The target is a cyclophilin-like domain-containing protein from Coriobacteriia.

Target sequence: MTTIKLVFGNTEVFAQPNDSQTAKAFAEKLPVTIPVGGTGIDFCGRMPFALPYDEADVHSGWVNGDVNYNPHGGWFAVLYGDEEHSGRYGDQVVMGRIEGSELAKVQSLDGDFDLRIELA

Starting nanobody, numbered sequentially along its chain: QWQLVESGGGLVQAGGSLRLSCTASGFIFEDYVMGWYRQTAGNEREWVAFITLGDTTNYADSVKGRFTISRDNAKNTVYLQMNSLKPEDTAVYYCAASKSPRFSDPDVIAYWGQGTPVTVSS

Here is the predicted structure of the unmutated complex.
């Protein structure tokens, strides 16, 4: 029911947080602005705060659309590409997922953003 | 003991083309994001282009449309085709490898090549 809005410049993208302690803690920090850079497979940037997490939730790989926290490196990421090779990347905690109809919006974006994240 | 060996640099007239190659050994090449940085005298290294494990490419704004990156996993080699070269492309070009898609952050680079100089005369 809770929806997170990700604002990439003039583009608004909606995601659903999950019920993990990490996602709940992230939602309590909103609104936040995170500088992110596009890599062609995600938009990622330094998470401005540490979040609690269960080590059991830390895994390799992603599904396109995942909104993730990397607790060991301190990174925030919006994943949108190359899920087939994603198992080679570790240290992911899923906080939420972009709504399926919204993924194409993210895939069409290029460059760097001051990503504004807020409860919708 | 890993190695990244660049080749293909040299002197070229403005508007010309060069193709850089970088051959890797000592690590599992297909597990790495591969790419190129460049450095002009007195400046920090700046990223130029990279190619991910799934062949997704990314380019710095200054080279988009002129440079093309590709990889051949069977040969452990990454290529940079540089077309429509300008004097401002003059730099030492470094091959680089990373386990992270955040290639534009030099702190994530695991391996650096020795560099191959490129000079573009006007």
């Amino acid at each position: 029911m809770t929806t997170i809005k990700l604002v990439f410049g003039n583009t608004e993208v909606f995601a659903q947080p999950n019920d993990s302690q990490t996602a709940k803690a992230f939602a309590e920090k909103l609104p936040v602005t995170i500088p992110v850079g596009g890599t062609g497979i995600d938009f990622c940037g330094r998470m401005p705060f540490a979040l609690p997490y269960d080590e059991a939730d830390v895994h390799s790989g992603w599904v396109n659309g995942d909104v993730n926290y990397n607790p060991h490196g301190g990174w925030f990421a919006v994943l949108y590409g190359d899920e087939e090779h994603s198992g080679r990347y570790g240290d992911q905690v899923v906080m939420g997922r972009i709504e399926g109809s919204e993924l194409a919006k993210v895939q069409s974006l290029d460059g760097d953003f001051d990503l504004r994240i807020e409860l919708a | 003991q890993w190695q990244l060996v660049e080749s293909g640099g040299g002197l070229v007239q403005a508007g010309g083309s060069l193709r850089l190659s970088c051959t890797a050994s000592g690590f599992i090449f297909e597990d790495y994001v591969m790419g190129w940085y460049r450095q002009t005298a007195g400046n920090e290294r700046e990223w130029v282009a990279f190619i991910t494990l799934g062949d997704t490419t990314n380019y710095a704004d200054s080279v988009k449309g002129r440079f093309t990156i590709s990889r051949d996993n069977a040969k452990n080699t990454v290529y940079l085709q540089m077309n429509s070269l300008k004097p401002e492309d003059t730099a030492v070009y470094y091959c680089a490898a990373s386990k992270s898609p955040r290639f534009s952050d030099p702190d994530v680079i695991a391996y650096w090549g020795q560099g191959t100089p490129v000079t573009v005369s006007s």

Every structure and every change in binding described here is a computed prediction, not a measurement.

What do the binder mutations L53I/D105M, in CDR2 and CDR3, do to a starting design that cannot be placed reliably enough to assign contacts?

The variant is predicted to bind better and becomes the template, the design on which further mutations are made. I53 rests against target H85, R88 and Y89, and M105 against target G45 and W75. Either nonpolar contact may help, but this step cannot separate them.

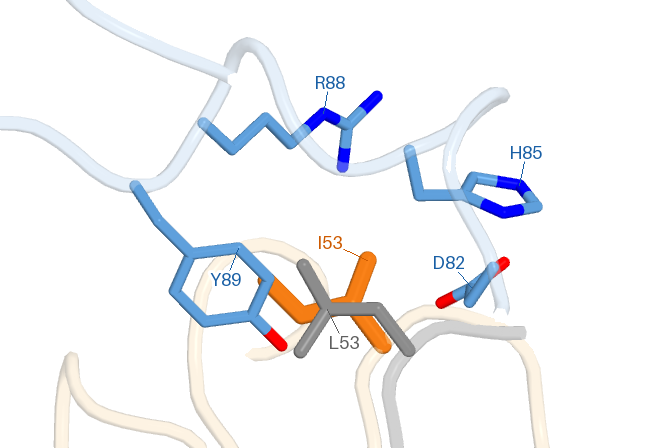
L53I near target D82, H85, R88 and Y89, with the old side chain gray, the new one orange and target residues blue. In every panel, a dashed line is a polar contact in that particular model; the text goes by what most predictions agree on, which may be fewer bonds.

In CDR3, V108 touches target W75. What follows from V108W?

Predicted binding is worse, so the template stays. W108 still meets target W75, but binder V33 loses target Y89. The bulky indole may shift the binder without adding a partner.

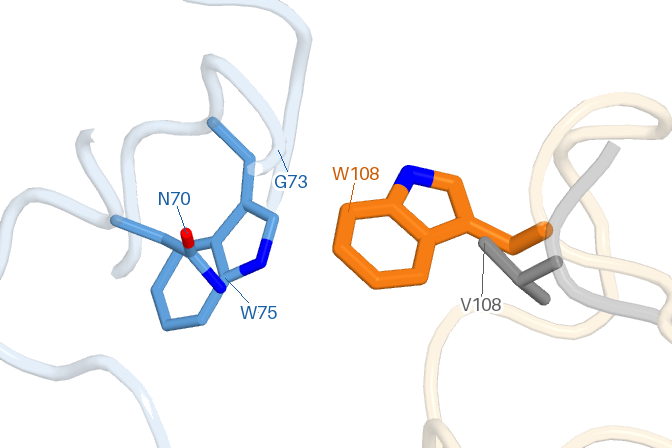
V108W near target N70, G73 and W75.

How does E30S/I53M fare, given that CDR1's E30 hydrogen-bonds through its backbone to target R88, and I53 touches target H85, R88 and Y89?

It is predicted to bind about as well and is not kept. S30 retains the bond, which needs no particular side chain. M53 loses target H85 and binder V33 loses target Y89, perhaps offset by a new hydrogen bond from binder R102 to target N70.

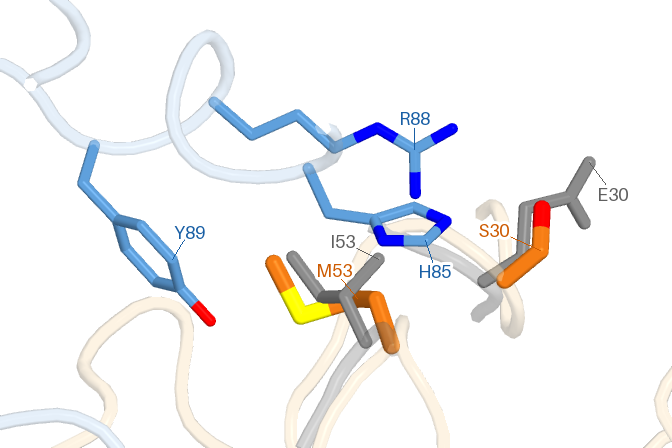
E30S/I53M near target H85, R88 and Y89.

S104 in CDR3 has no lasting contact with the target. What does S104R do?

This design is predicted to bind better, and R104 joins the template. It forms a salt bridge with target D112 and a hydrogen bond to the backbone of target G38. Long, positive arginine apparently reaches partners that serine cannot.

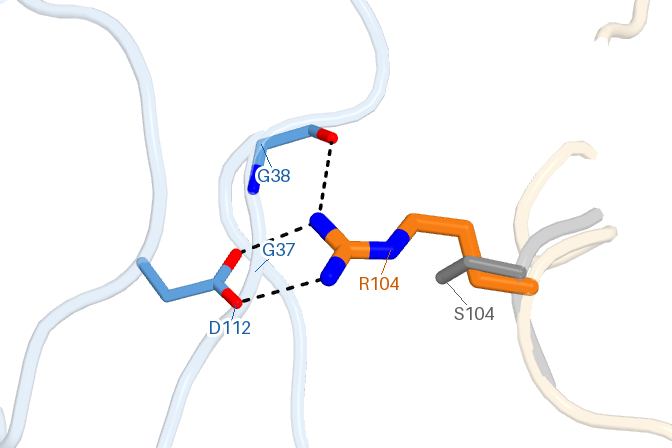
S104R near target G37, G38 and D112.

With I53 against target H85, R88 and Y89, and M105 against target W75, what comes of the reversion I53L/M105D?

Predicted binding hardly moves, and the template keeps I53 and M105. L53 covers the same residues, while D105 touches target W75 and forms a salt bridge with target R46. With R104 present, the original pair seems to serve equally well.

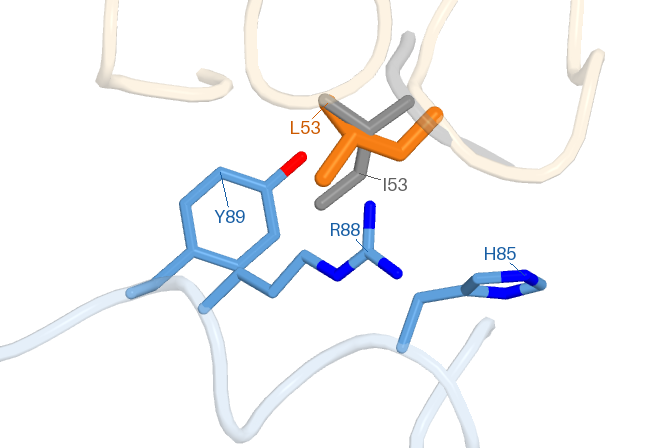
I53L near target H85, R88 and Y89.

In CDR2, G54 grazes target D82 and H85, and T56 lies against target G40 and I41. What is the effect of G54Q/T56I?

The variant is predicted to bind far worse and is dropped. It has no dependable placement, so contacts cannot explain the loss. Position 54 may need glycine's small size or backbone freedom, though T56I could also be responsible.

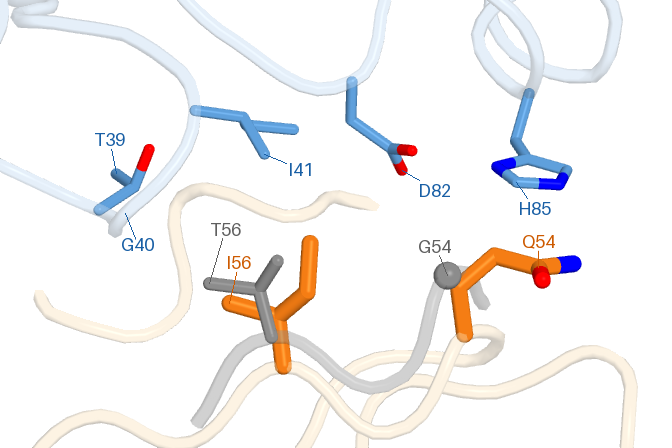
G54Q/T56I near target T39, G40, I41, D82 and H85.

What about N58Q/V108I, where CDR2's N58 touches target T39 and hydrogen-bonds to its backbone, and V108 meets target W75?

The prediction is essentially unchanged, as is the template. Q58 lies against target T39 and G40 without the hydrogen bond, and I108 only brushes target W75. Both positions appear to tolerate a slightly larger relative.

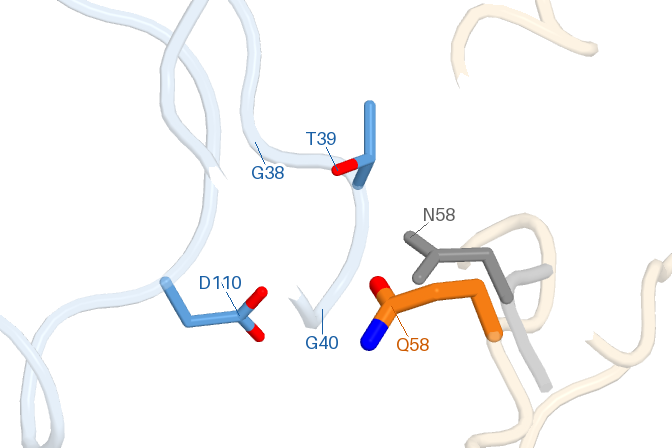
N58Q near target G38, T39, G40 and D110.

CDR3's R102 forms a salt bridge with target D42 and touches target C44 and W75, while G54 skims target D82 and H85. How does G54Y/R102H turn out?

Far worse binding is predicted, with no reliable placement, and the template stands. Shorter, mostly neutral histidine probably cannot maintain the salt bridge. Yet both steps that replace G54 fare badly, which casts suspicion on that position without isolating it.

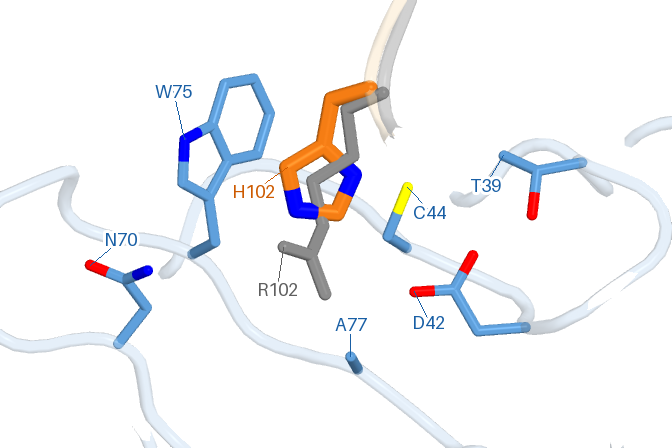
R102H, laid onto the template's pose, near target T39, D42, C44, N70, W75 and A77.

What happens with D31N/R104Y, when CDR1's D31 pairs with target R88, and R104 bonds to target D112 and the G38 backbone?

The design is predicted to bind worse and is set aside. N31 touches and hydrogen-bonds to target R88. Y104 rests on target G37 and T39 and hydrogen-bonds to the target's C44 backbone. These neutral contacts seem not to repay the lost salt bridges, though each mutation's share is unknown.

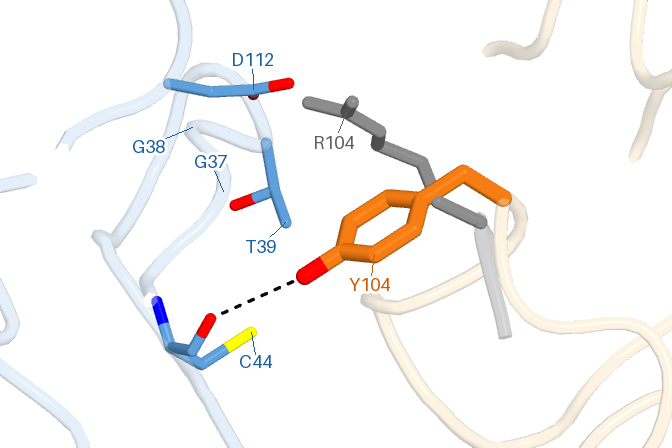
R104Y near target G37, G38, T39, C44 and D112.

T52 in CDR2 only brushes target D82 and Y89, and M105 touches target W75. Where does T52L/M105D lead?

It is predicted to bind better, and both mutations enter the template. L52 settles against target T39 and I41, while D105 keeps target W75 and adds a salt bridge to target R46. Hydrogen bonds appear from binder I53's backbone to target Y89 and from binder K99 to target R88's backbone, although binder V33, F50 and T56 lose contacts. Leucine plausibly suits the nonpolar I41 better than threonine does.

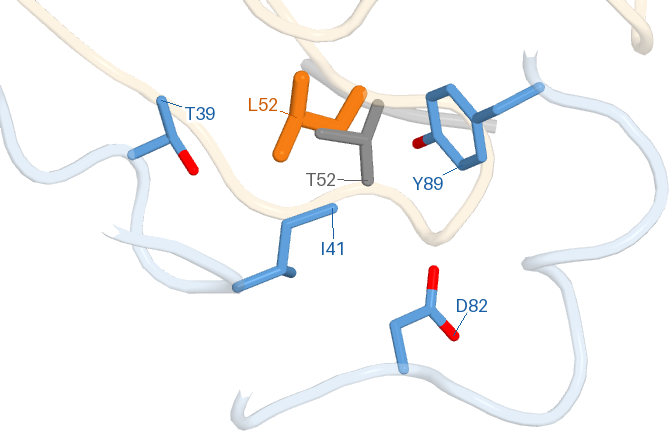
T52L near target T39, I41, D82 and Y89.

What does P101I do in CDR3, where the proline leans on target Y89?

Better binding is predicted, making this the template. I101 reaches target T39, I41, D42 and W62 as well as Y89, and binder V33 regains Y89. The broader packing apparently outweighs losing binder D107's salt bridge to target R46 and binder V108's contact with target W75.

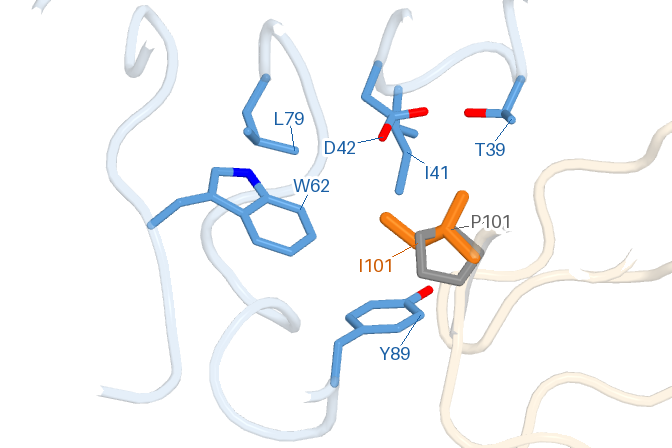
P101I near target T39, I41, D42, W62, L79 and Y89.

E30 bonds to target R88 through its own backbone. Does reversing its charge with E30K matter?

The variant is predicted to bind much as before and is not adopted. K30 puts a positive charge near target R88, but a flexible lysine may soften the repulsion by turning toward water.

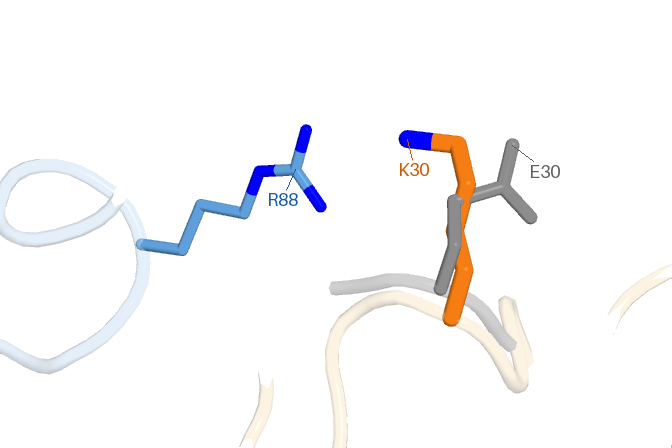
E30K near target R88.

L52 now sits against target I41. What results from L52T alone?

This variant is predicted to bind far worse, so leucine stays. T52 scarcely reaches target Y89, the hydrogen bonds from binder I53 and K99 vanish, and binder I101 loses target T39, though binder F50 gains it. The step isolates position 52 and suggests that leucine helps seat both CDR2 and CDR3.

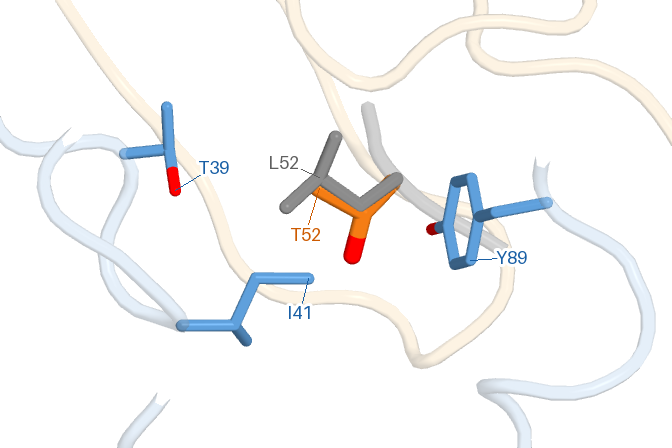
L52T near target T39, I41 and Y89.

How does I101V fare, given that the isoleucine touches target T39, I41, D42, W62 and Y89?

Predicted binding is about level, and the template retains I101. Valine keeps target T39, I41 and Y89, so the extra reach to D42 and W62 seems to add little.

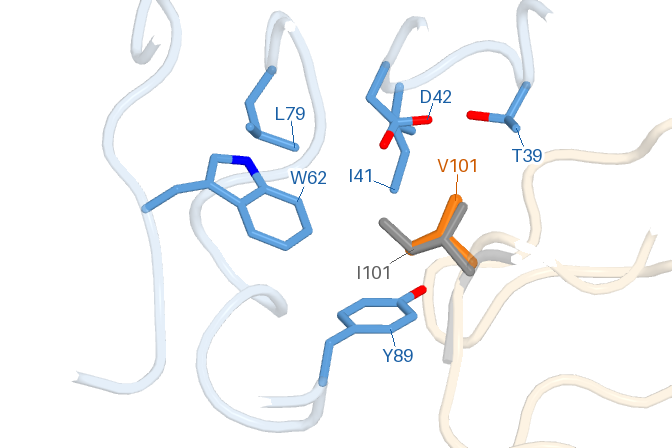
I101V near target T39, I41, D42, W62, L79 and Y89.

In CDR3, S100 grazes target Y89, while I101 spans target T39, I41, D42, W62 and Y89. What does S100Y/I101T bring?

The pair is predicted to bind better and is carried forward. Y100 lies over target G90, and T101 touches target I41, D42 and Y89, hydrogen-bonding to D42. Binder K99 gains a backbone-to-backbone hydrogen bond with target G90, and binder D31 closes onto target R88. A flat ring can suit glycine's exposed backbone, and a hydroxyl suits a carboxylate, so either mutation may contribute.

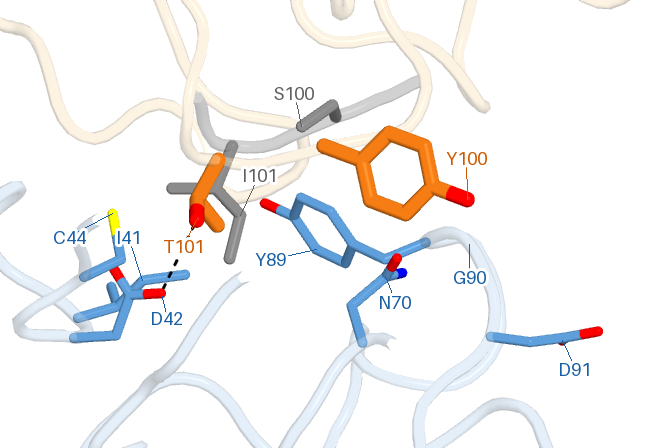
S100Y/I101T near target I41, D42, C44, N70, Y89, G90 and D91.

What if T101S removes the methyl from this threonine, which touches target I41, D42 and Y89 and hydrogen-bonds to D42?

No real change in binding is predicted, and T101 remains. Serine gives up the packing but keeps the bond to target D42, suggesting that the hydroxyl suffices in this setting.

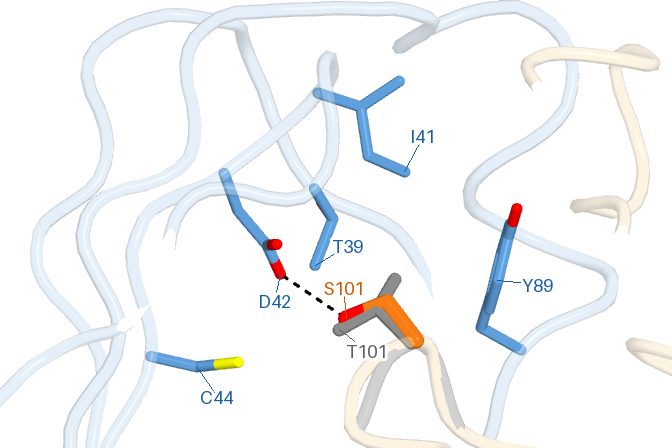
T101S near target T39, I41, D42, C44 and Y89.

E30 now makes only glancing contact with target R88. What is the effect of E30M?

The variant is predicted to bind about equally, leaving the template unchanged. M30 likewise just skims target R88, consistent with a peripheral position where the side chain matters little.

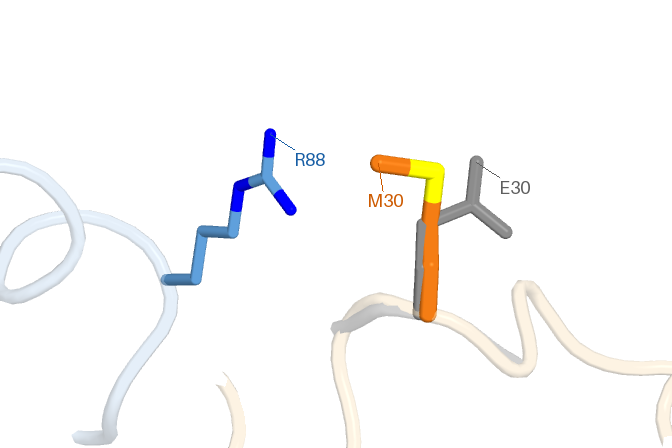
E30M near target R88.

R104 holds a salt bridge with target D112. How does R104Q compare?

It is predicted to bind worse, so arginine stays. Q104 loses the bridge and only brushes target G38 and T39, while binder V108 regains target W75. Since glutamine is polar but neutral, this points to arginine's charge and reach, in line with the serine and tyrosine variants.

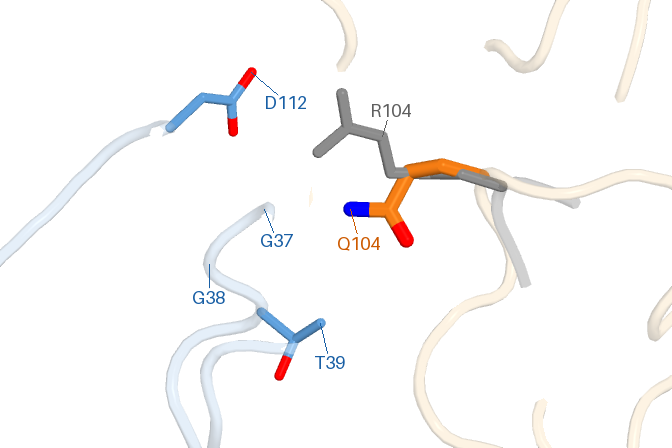
R104Q near target G37, G38, T39 and D112.

The best design overall carries T52L/L53I/S100Y/P101T/S104R, with position 105 back to its original aspartate. It is predicted to bind far better than the start, with a confidently modelled interface.

Final sequence: QWQLVESGGGLVQAGGSLRLSCTASGFIFEDYVMGWYRQTAGNEREWVAFILIGDTTNYADSVKGRFTISRDNAKNTVYLQMNSLKPEDTAVYYCAASKYTRFRDPDVIAYWGQGTPVTVSS

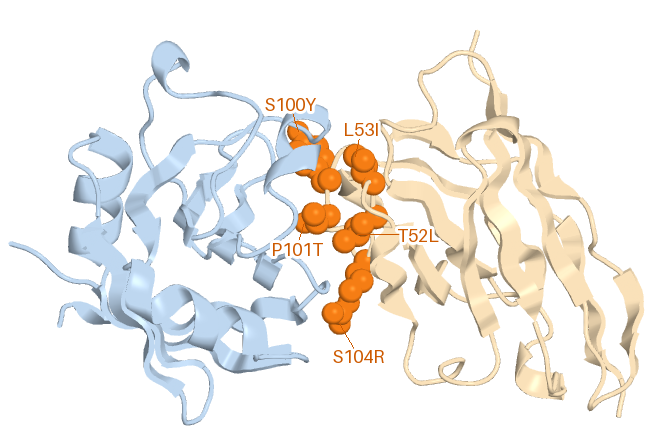
The final complex, with the target pale blue, the binder pale orange and side chains that differ from the start as orange spheres.

The predictions favor a binder that covers target I41 and Y89 with nonpolar side chains and meets the surrounding charges with opposite ones. The clearest evidence supports leucine at binder position 52, against target I41, and arginine at 104, paired with target D112. Binder D31 pairs with target R88, and binder D105 and D107 with target R46, although methionine also serves at 105.

Elsewhere on the binder, the predictions favor a nonpolar residue at 53, against target R88 and Y89, and tyrosine at 100, over target G90, together with a small hydroxyl residue at 101 for target D42. Binder K99 bonds to the target backbone at R88 and G90, and binder R102 covers target C44 and W75. Binder position 30 accepts varied chemistry.

The binder changes that the predictions argue against are threonine at 52, a neutral residue at 104 and tryptophan at 108. Large side chains in place of G54 also look risky, though their effect is never separated from that of T56I or R102H.